Side-chain substitutions in an antibody Fv modelled against a bacterial sensory transduction regulator

The target is a sensory transduction regulator from a bacterium of the Bacteroidota/Chlorobiota group, and the sequence used may represent one domain of the protein. The site is largely helical and includes a loop and part of a strand. It combines many acidic side chains with several hydrophobic and basic ones. All structures and outcomes described here are computed, and none is measured.

Target sequence: MSHLDYIRTVEDAFKKLGINPNDAKAPIQGAWIFKRGSATIRVMLNSTPTSEGEQKTLAMMAHISEMPRRKQRQFFRRLLEMNSSFITERFEIFDNEIYLTASRYLEGLDSDEVVDMMKEISETADFVDDRIKKEFADAFGPPQPKSKK

Starting Fv, heavy (VH) and light (VL) chains: VH: DVQLQESGPSLVKPSQTLSLTCSVTGDSVSSSYWSWIRKFPGNRLEYMGYVDSSRRTNYNPSLKSRISITRDTSKNQYYLDLNSVTTEDTATYYCANLRRYYWGQGTLVTVSA VL: DIVLTQSPATLSVTPGNSVSLSCRASQSVYIALHWYQQKSHESPRLLIKYIDVLESGIPSRFSGSGSGTDFTLSINSVETEDFGMYFCQQQHRGQITFGGGTKLEIK

Predicted starting complex, target first:
């Protein structure tokens, strides 16, 4: 399949979710951003060099949180522990913020598989968000005792 | 609603291949990962393996030489093949999605001469 | 392989009393530990996921605790419908195993 064919496959998946692909397009070609549940999700078509040539992938990144201001050691330990507990997703730091990511090869990709990836990462992101709010609520607030805005 | 239903023979002779089908409705076998689990007499559960959205498999090492798990997305089904069965393979076989915690009702397979 | 050892193998209890069931892992499974109940002639039912998260629709008398290698399922004030088999399950690094089970029976 060509690069344009993969773009159409991703855009067909957006349509199946009831999202206008033009509303989701990011400024960079082959990238989209949309919201589902509590998460903002970035979808990207990537080409990664390897020793065996170029690997073409679909990647999804769900924004989880800003970098915590406190309890960073405990927080990162927990994320690394969760990485070993999930089969299809993992945490990453990107642009100094916390993301949950999933990826797969483009070969053989159809739009139903993209829809399923979009749903799966959204569900895991919601679960993780609830757990972070429960365990690390005090890691993100301002350090001073002034009233909050 | 998501439903998983096992089907296949209830009796298999030793040395034959045990073949089961899981039919899935309400979800797609092309996403997530899909598993087979069995329960022996005496109530011990054994995880057998899964197939994932990229058609990769992960098998219990004790079964790796005899097991194959495959899927057919056009039928929305996935399959278990267990080669060279013995009477020790007599069990209730379940298909399951352990990501979303859905289980089939189970099917008893007896291995007997 | 990660072996899950459940104890006791059988636990006899009078309804109304509280019990704790143990699951020990041969190596750390971090948060990847779940608890299932299986009654006679039924499929396993998820009770608790990720150590301590109660599944929707499960009574609050069930709770989970533990960390790393040692995990506990607690049932406060056991009811007659709680008798049956209980299994722990882990999924660390995509390797899925079950414990040997604990039979909860009426004393």
């Amino acid at each position: 399949m060509s690069h344009l064919d993969y773009i159409r496959t991703v855009e067909d998946a957006f349509k199946k979710l009831g999202i206008n692909p033009n509303d989701a397009k990011a400024p960079i070609q082959g990238a989209w951003i949309f919201k589902r549940g509590s998460a903002t999700i970035r979808v990207m078509l990537n080409s990664t060099p390897t020793s065996e040539g170029e690997q073409k992938t679909l990647a999804m990144m769900a924004h989880i949180s800003e970098m915590p201001r406190r309890k960073q050691r405990q927080f990162f330990r927990r994320l690394l522990e969760m990485n070993s507990s999930f089969i299809t997703e993992r945490f990453e730091i990107f642009d100094n913020e916390i993301y949950l990511t999933a990826s797969r090869y483009l070969e053989g990709l159809d739009s139903d598989e993209v829809v399923d990836m979009m749903k799966e990462i959204s569900e895991t992101a919601d679960f993780v968000d609830d757990r972070i709010k429960k365990e690390f609520a005090d890691a993100f607030g301002p350090p001073q005792p002034k009233s909050k805005k | 609603d998501v439903q998983l239903q096992e089907s296949g023979p209830s009796l298999v002779k030793p040395s034959q291949t045990l073949s089961l089908t899981c039919s899935v409705t309400g979800d797609s076998v092309s996403s997530s990962y899909w598993s087979w689990i069995r329960k022996f007499p005496g109530n011990r559960l054994e995880y057998m393996g899964y197939v994932d959205s990229s058609r990769r498999t992960n098998y219990n090492p004790s079964l790796k030489s005899r097991i194959s798990i495959t899927r057919d997305t056009s039928k929305n089904q996935y399959y278990l093949d267990l080669n060279s069965v013995t009477t020790e393979d007599t069990a209730t076989y379940y298909c399951a999605n352990l990501r979303r915690y859905y289980w089939g009702q189970g099917t008893l397979v007896t291995v007997s001469a | 392989d990660i072996v899950l050892t459940q104890s006791p193998a059988t636990l006899s209890v009078t309804p109304g009393n509280s019990v704790s069931l143990s699951c020990r892992a041969s190596q750390s499974v971090y948060i990847a530990l779940h608890w299932y109940q299986q009654k006679s002639h039924e499929s396993p039912r998820l009770l608790i996921k990720y150590i301590d998260v109660l599944e929707s629709g499960i009574p609050s008398r069930f709770s989970g605790s533990g960390s790393g290698t040692d995990f506990t399922l607690s049932i406060n004030s056991v009811e007659t419908e709680d008798f049956g088999m209980y299994f722990c399950q882990q999924q660390h690094r995509g390797q899925i195993t079950f414990g040997g089970g604990t039979k909860l029976e009426i004393k």

Numbering is sequential along each chain and follows no antibody convention. Binder residues are labelled heavy or light. Each design is made from, and compared with, the best design so far, called the template.

1. Heavy Ser31→Leu and heavy Ser53→Asp together are disfavored by the calculation. In the template, heavy Ser31 (CDR-H1) rests against target Asp116, and heavy Ser53 (CDR-H2) grazes target Arg104 and Glu113. The variant cannot be placed reliably. Leucine may be too bulky beside the acidic surface, or aspartate may be repelled by target Glu113, but the two effects cannot be separated.

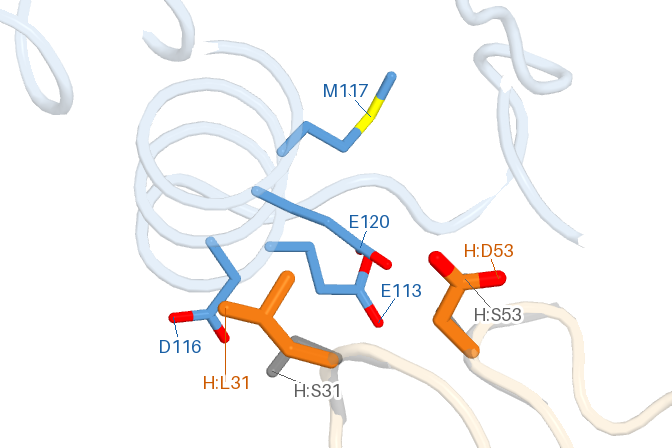
Heavy Ser31→Leu and Ser53→Asp laid onto the template pose near target Glu113, Asp116, Met117 and Glu120, with old side chains in gray, new ones in orange and target residues in blue. In every panel, a dashed line is a polar contact in that particular model; the text follows the consensus of the predictions, so the two can differ.

2. Combining heavy Arg55→Gly with light His92→Ala leaves the score about level, and the template is kept. Heavy position 55 (CDR-H2) has no persistent contact in either form, while light position 92 (CDR-L3) trades a faint contact with target Ser84 for one with Ser85. The pose shifts: heavy Arg100 gains a salt bridge to target Glu120, whereas light Ala32 and Arg93 lose their contacts with target Ser85 and Ser84. Gains and losses may roughly cancel.

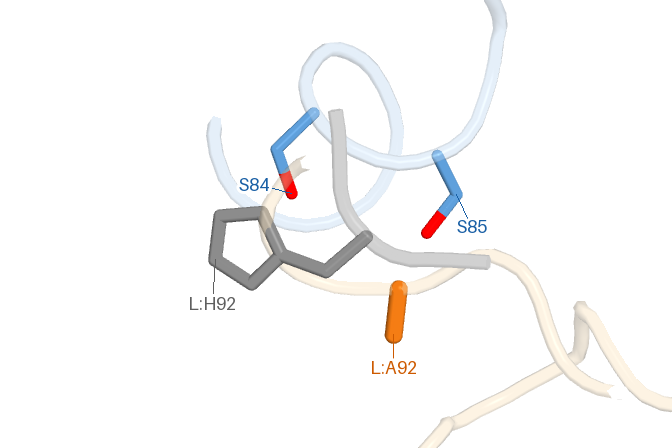
Light His92→Ala beside target Ser84 and Ser85.

3. The predicted effect of light Ile31→Ser is negative. The isoleucine, in CDR-L1, lies against target Met82 and Ser85, and with serine no dependable pose emerges. A small polar group is probably a poor substitute for the hydrocarbon surface that meets the methionine.

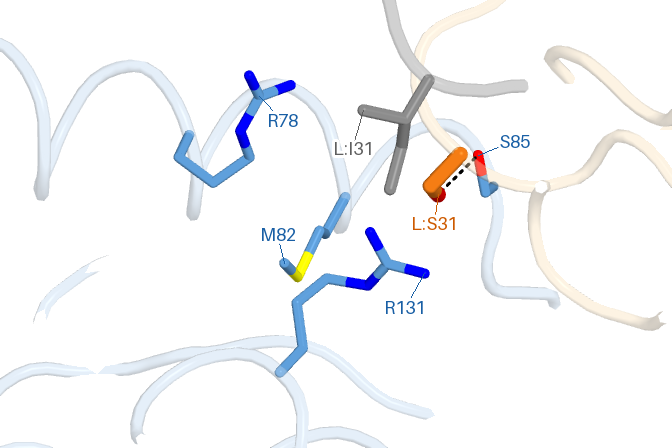
Light Ile31→Ser with target Arg78, Met82, Ser85 and Arg131.

4. A design carrying heavy Arg99→Ser is inferior by the score. This CDR-H3 arginine forms salt bridges with target Glu89 and Glu120, lies along Glu120 and hydrogen-bonds to target Thr124. Serine has neither the charge nor the reach for these interactions, which plausibly explains why the modelled arrangement becomes uncertain.

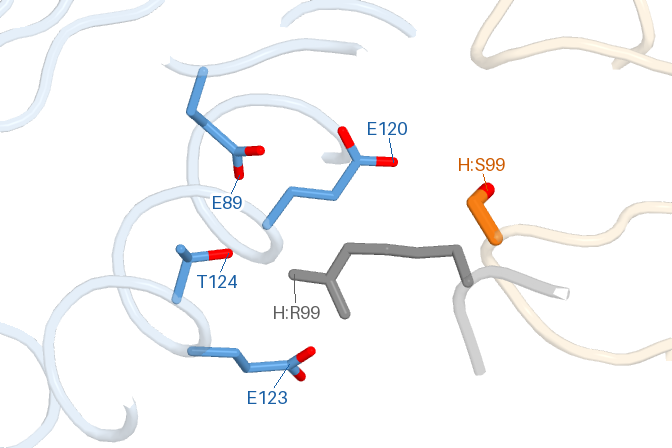
Heavy Arg99→Ser with target Glu89, Glu120, Glu123 and Thr124.

5. The calculation disfavors heavy Ser32→Leu paired with heavy Tyr50→Gly. Heavy Ser32 (CDR-H1) only brushes target Glu120, while heavy Tyr50 (CDR-H2) sits against target Ile87 in the loop. The variant has no well-defined pose. Removing the ring could uncover the isoleucine, and leucine could crowd the glutamate, so either substitution may be responsible.

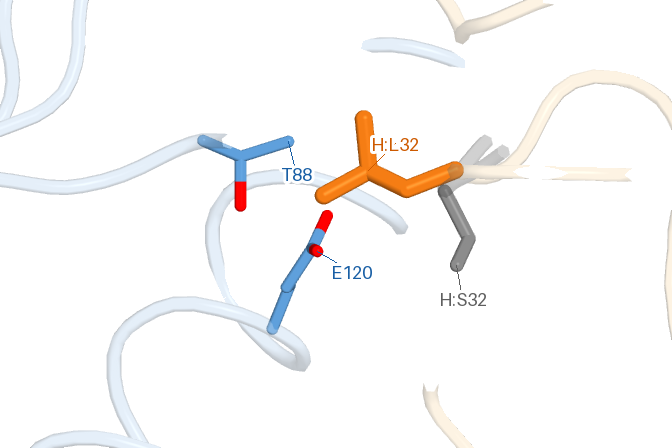
Heavy Ser32→Leu laid onto the template pose near target Thr88 and Glu120.

6. Light Tyr50→Arg has a negative predicted effect. The CDR-L2 tyrosine contacts target Phe86 and Phe127, and no trustworthy placement is found once it is replaced. This patch appears to suit an aromatic ring better than a flexible cation, which would also lie near the positive charge of target Arg131.

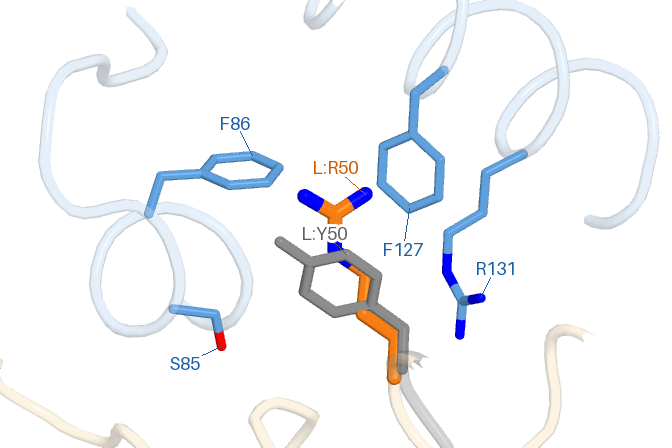
Light Tyr50→Arg laid onto the template pose among target Ser85, Phe86, Phe127 and Arg131.

7. With heavy Tyr33→Gln, the design is inferior by the score. Heavy Tyr33 (CDR-H1) leans on target Ile87, and the glutamine variant settles into no clear pose. A polar amide presumably covers this hydrophobic loop residue less well than the broad face of a ring.

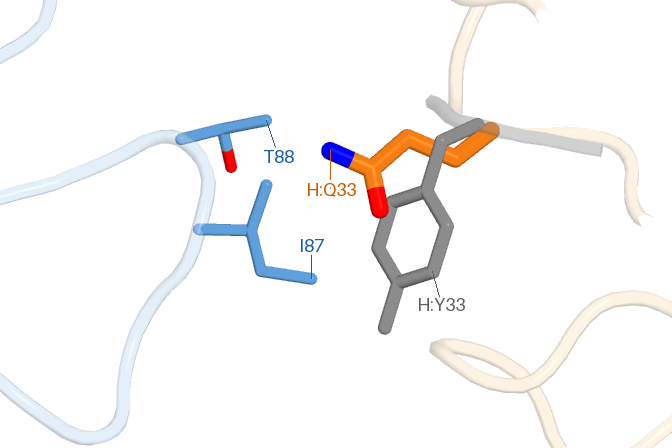
Heavy Tyr33→Gln laid onto the template pose beside target Ile87 and Thr88.

8. Heavy Arg100→Lys is favored by the calculation, and this design becomes the template. The CDR-H3 arginine makes only marginal contact with target Glu120, whereas lysine lies against target Asp116 and forms a salt bridge with it. Elsewhere, light Lys49 pairs with target Glu123 and light Ile31 reaches target Arg131, although heavy Asp27 comes close to the like-charged target Asp116. Since the charge is unchanged, the benefit probably reflects a better geometric fit of the slimmer lysine.

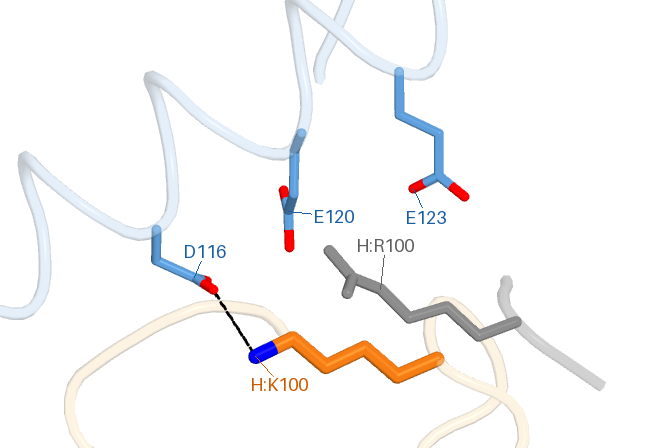
Heavy Arg100→Lys with target Asp116, Glu120 and Glu123.

9. For light Ile51→Arg the predicted effect is about neutral, and the substitution is not retained. The CDR-L2 isoleucine is at the fringe of target Arg131, and its replacement puts a second positive charge there. New contacts include a backbone hydrogen bond between heavy Ser53 and target Arg104, and packing of light Tyr30 against target Arg78. The salt bridge of light Lys49 and hydrogen bonds of light Tyr50 and His92 are lost. The interface seems to absorb the charge by rearranging.

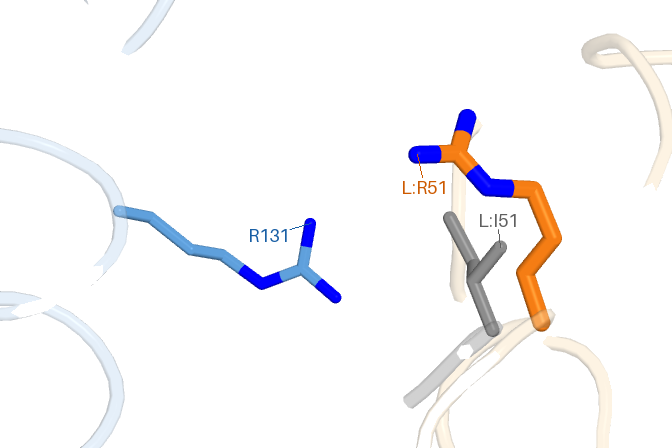
Light Ile51→Arg next to target Arg131.

10. Heavy Ser31→Glu together with light Ile31→Lys is strongly disfavored by the calculation. In the current template, heavy Ser31 touches target Glu113 and hydrogen-bonds to Asp116, while light Ile31 contacts target Ser85, Phe127 and Arg131. No credible pose remains. Each substitution would bring a charge toward target residues of the same sign, and lysine also disturbs a hydrophobic contact, but their individual costs are unknown.

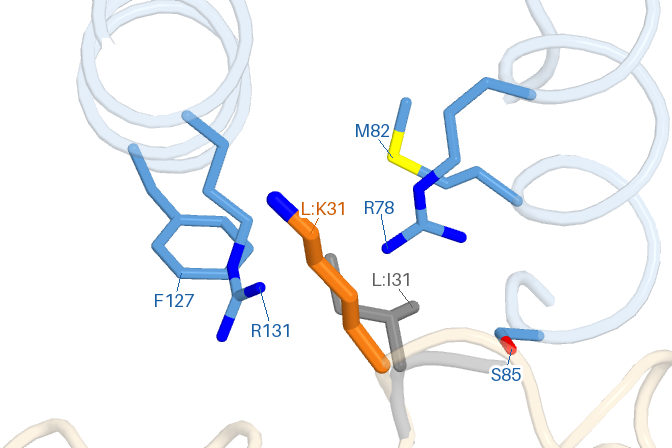
Light Ile31→Lys laid onto the template pose among target Arg78, Met82, Ser85, Phe127 and Arg131.

11. Light Ile31→Val is essentially equivalent by the score, so isoleucine stays. Valine keeps the contacts with target Phe127 and Arg131, also meets target Met82 and Phe86, and engages target Ser85 through a backbone hydrogen bond. Read alongside the serine and lysine designs, this suggests that the position needs a branched hydrophobic side chain but can spare one carbon.

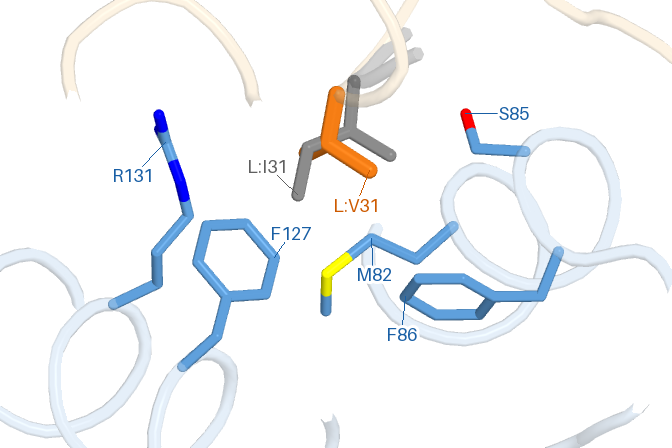
Light Ile31→Val with target Met82, Ser85, Phe86, Phe127 and Arg131.

12. The predicted effect of light Ala32→Gln is strongly negative. The methyl group of this CDR-L1 alanine fits against target Ser85, and the glutamine variant cannot be positioned with any assurance. The likely cause is steric, since a close approach to the target leaves little room for a longer side chain.

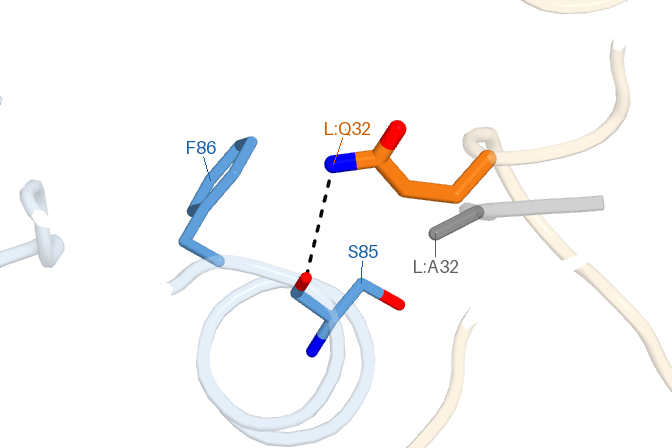
Light Ala32→Gln beside target Ser85 and Phe86.

13. Light Gln91→Gly yields a design that is inferior by the score. The CDR-L3 glutamine hydrogen-bonds to the backbone of target Ser85 and lies against target Ile87. Glycine makes no lasting contact, and light Ile31 also loses touch with target Arg131. Glutamine appears to suit this loop because it supplies both a polar partner for the main chain and some packing surface.

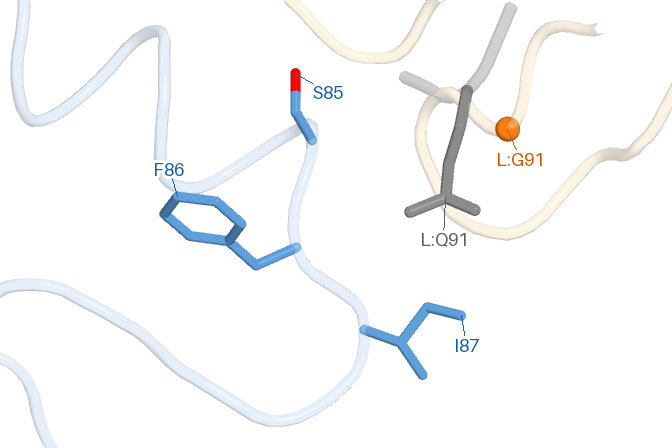
Light Gln91→Gly with target Ser85, Phe86 and Ile87.

14. Light Tyr30→Glu is superior by the score by a wide margin and is carried forward in the new template. The CDR-L1 tyrosine rests on target Glu81. Glutamate preserves that contact and adds a salt bridge to target Arg78, while light His92 settles against target Ser84 and light Ile31 leaves target Phe127. The new ion pair, relief from the bulky ring, or both may outweigh the like-charge approach to target Glu81.

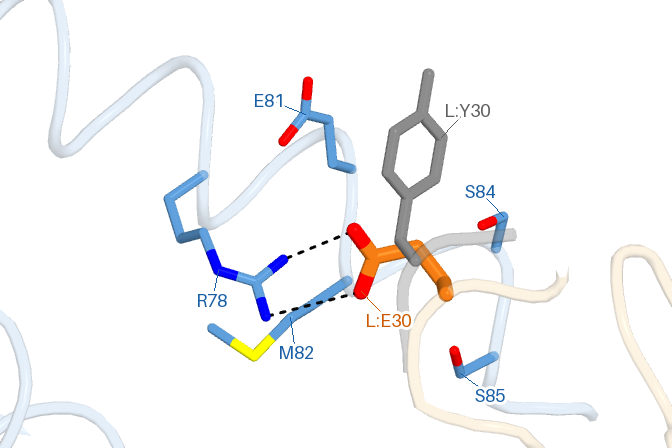
Light Tyr30→Glu with target Arg78, Glu81, Met82, Ser84 and Ser85.

15. Heavy Ser31→Gly with light Glu30→Pro has a positive predicted effect, and both enter the template. Glycine gives up the hydrogen bond to target Asp116 and only skims that residue and target Glu113. Proline stays against target Glu81 without a repelling charge, and a backbone hydrogen bond to target Arg78 replaces the salt bridge. Heavy Ser28 and Ser32 gain hydrogen bonds to target Asp112 and Glu120, respectively, and heavy Tyr50 contacts target Ile87. Heavy Arg99 loses its salt bridge to target Glu120, and light Ile31 its contacts with target Ser85. The two CDR loops may seat better, though neither substitution can be credited alone. The ion pair at light position 30 is evidently dispensable in this combination.

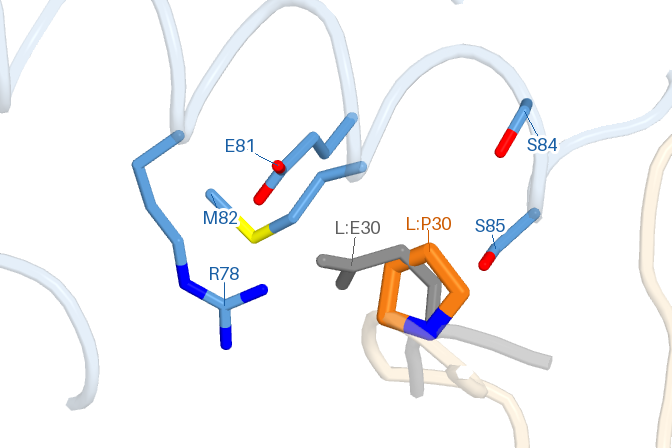
Light Glu30→Pro with target Arg78, Glu81, Met82, Ser84 and Ser85.

16. The calculation disfavors heavy Arg99→His. In this template the arginine bridges target Glu89 and Glu123, lies along target Glu120, and hydrogen-bonds to the Glu120 backbone and to target Thr124. Histidine keeps only packing and a hydrogen bond with target Glu120, and heavy Ser32 loses its own bond to that residue. As with serine, a shorter and largely uncharged side chain seems unable to span the acidic cluster.

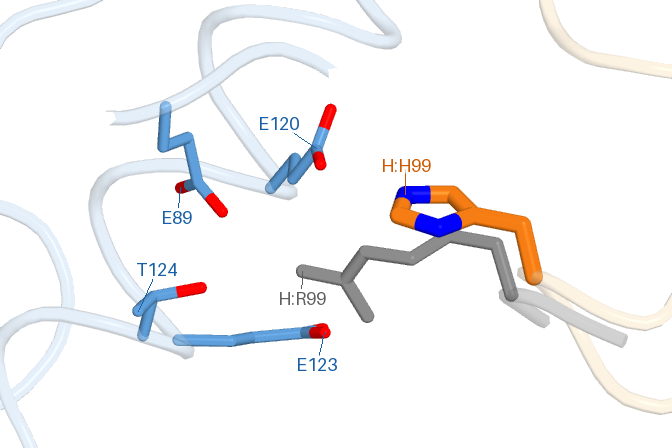
Heavy Arg99→His with target Glu89, Glu120, Glu123 and Thr124.

17. Light Arg93→Lys is neither favored nor disfavored to any clear degree, and the template is unchanged. Both residues at this CDR-L3 position form a main-chain hydrogen bond with the backbone of target Ser84. Lysine adds some packing there, while heavy Ser28 loses its hydrogen bond to target Asp112. The tolerance is consistent with a contact that depends chiefly on the backbone.

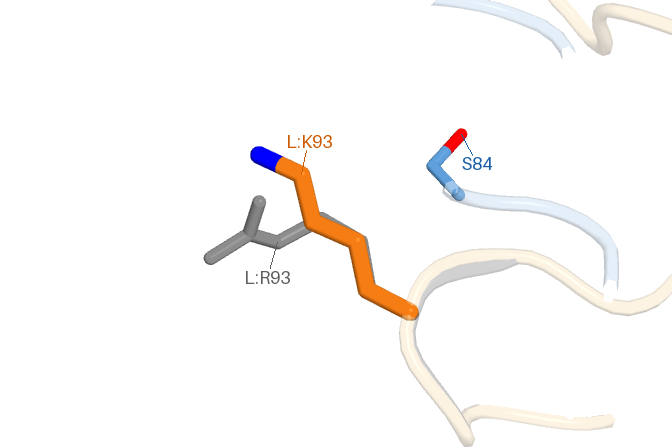
Light Arg93→Lys beside target Ser84.

Design 15 is the best overall. It differs from the starting Fv by heavy Ser31→Gly, heavy Arg100→Lys and light Tyr30→Pro. It is far superior to the start by the score, and its interface is predicted with confidence.

Final sequence: VH: DVQLQESGPSLVKPSQTLSLTCSVTGDSVSGSYWSWIRKFPGNRLEYMGYVDSSRRTNYNPSLKSRISITRDTSKNQYYLDLNSVTTEDTATYYCANLRKYYWGQGTLVTVSA VL: DIVLTQSPATLSVTPGNSVSLSCRASQSVPIALHWYQQKSHESPRLLIKYIDVLESGIPSRFSGSGSGTDFTLSINSVETEDFGMYFCQQQHRGQITFGGGTKLEIK

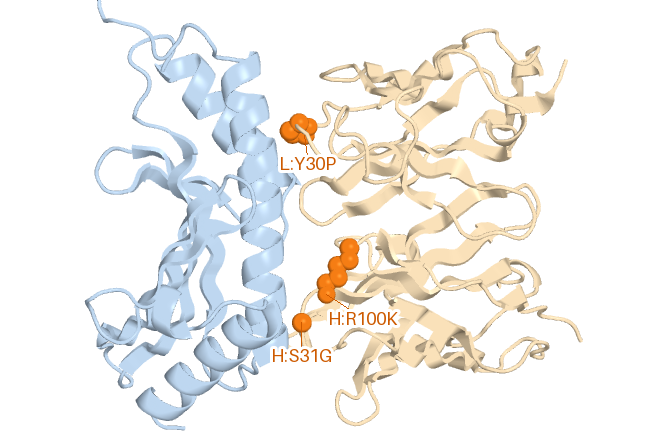
The whole final complex, with the target in pale blue, the binder in pale orange and the side chains that differ from the start as orange spheres.

For this target, the predictions favor positive charge from CDR-H3 on the acidic face. Heavy position 99 does best with arginine, which reaches target Glu89, Glu123 and Thr124, and heavy position 100 prefers lysine, which pairs with target Asp116. Nearby, small CDR-H1 residues appear suitable, with serines hydrogen-bonding to target Asp110, Asp112 and Glu120 and glycine at heavy position 31.

On the hydrophobic surface, the predictions favor tyrosine at light position 50 against target Phe86 and Phe127, isoleucine or valine at light position 31, and tyrosine at heavy position 33 against target Ile87. Heavy Tyr50 also covers that isoleucine, although it is not tested alone. Target Ser85 is best met by a small residue at light position 32 and by light Gln91, which bonds to its backbone. At light position 30, facing target Arg78 and Glu81, glutamate is preferred to tyrosine, and proline does better still when accompanied by heavy Gly31.

The calculations argue against shortening heavy Arg99, enlarging light Ala32, removing the side chain of light Gln91, and putting polar or charged groups in place of the hydrophobic contacts. Bulky or acidic residues at heavy position 31 are also best avoided, though that evidence comes only from paired substitutions.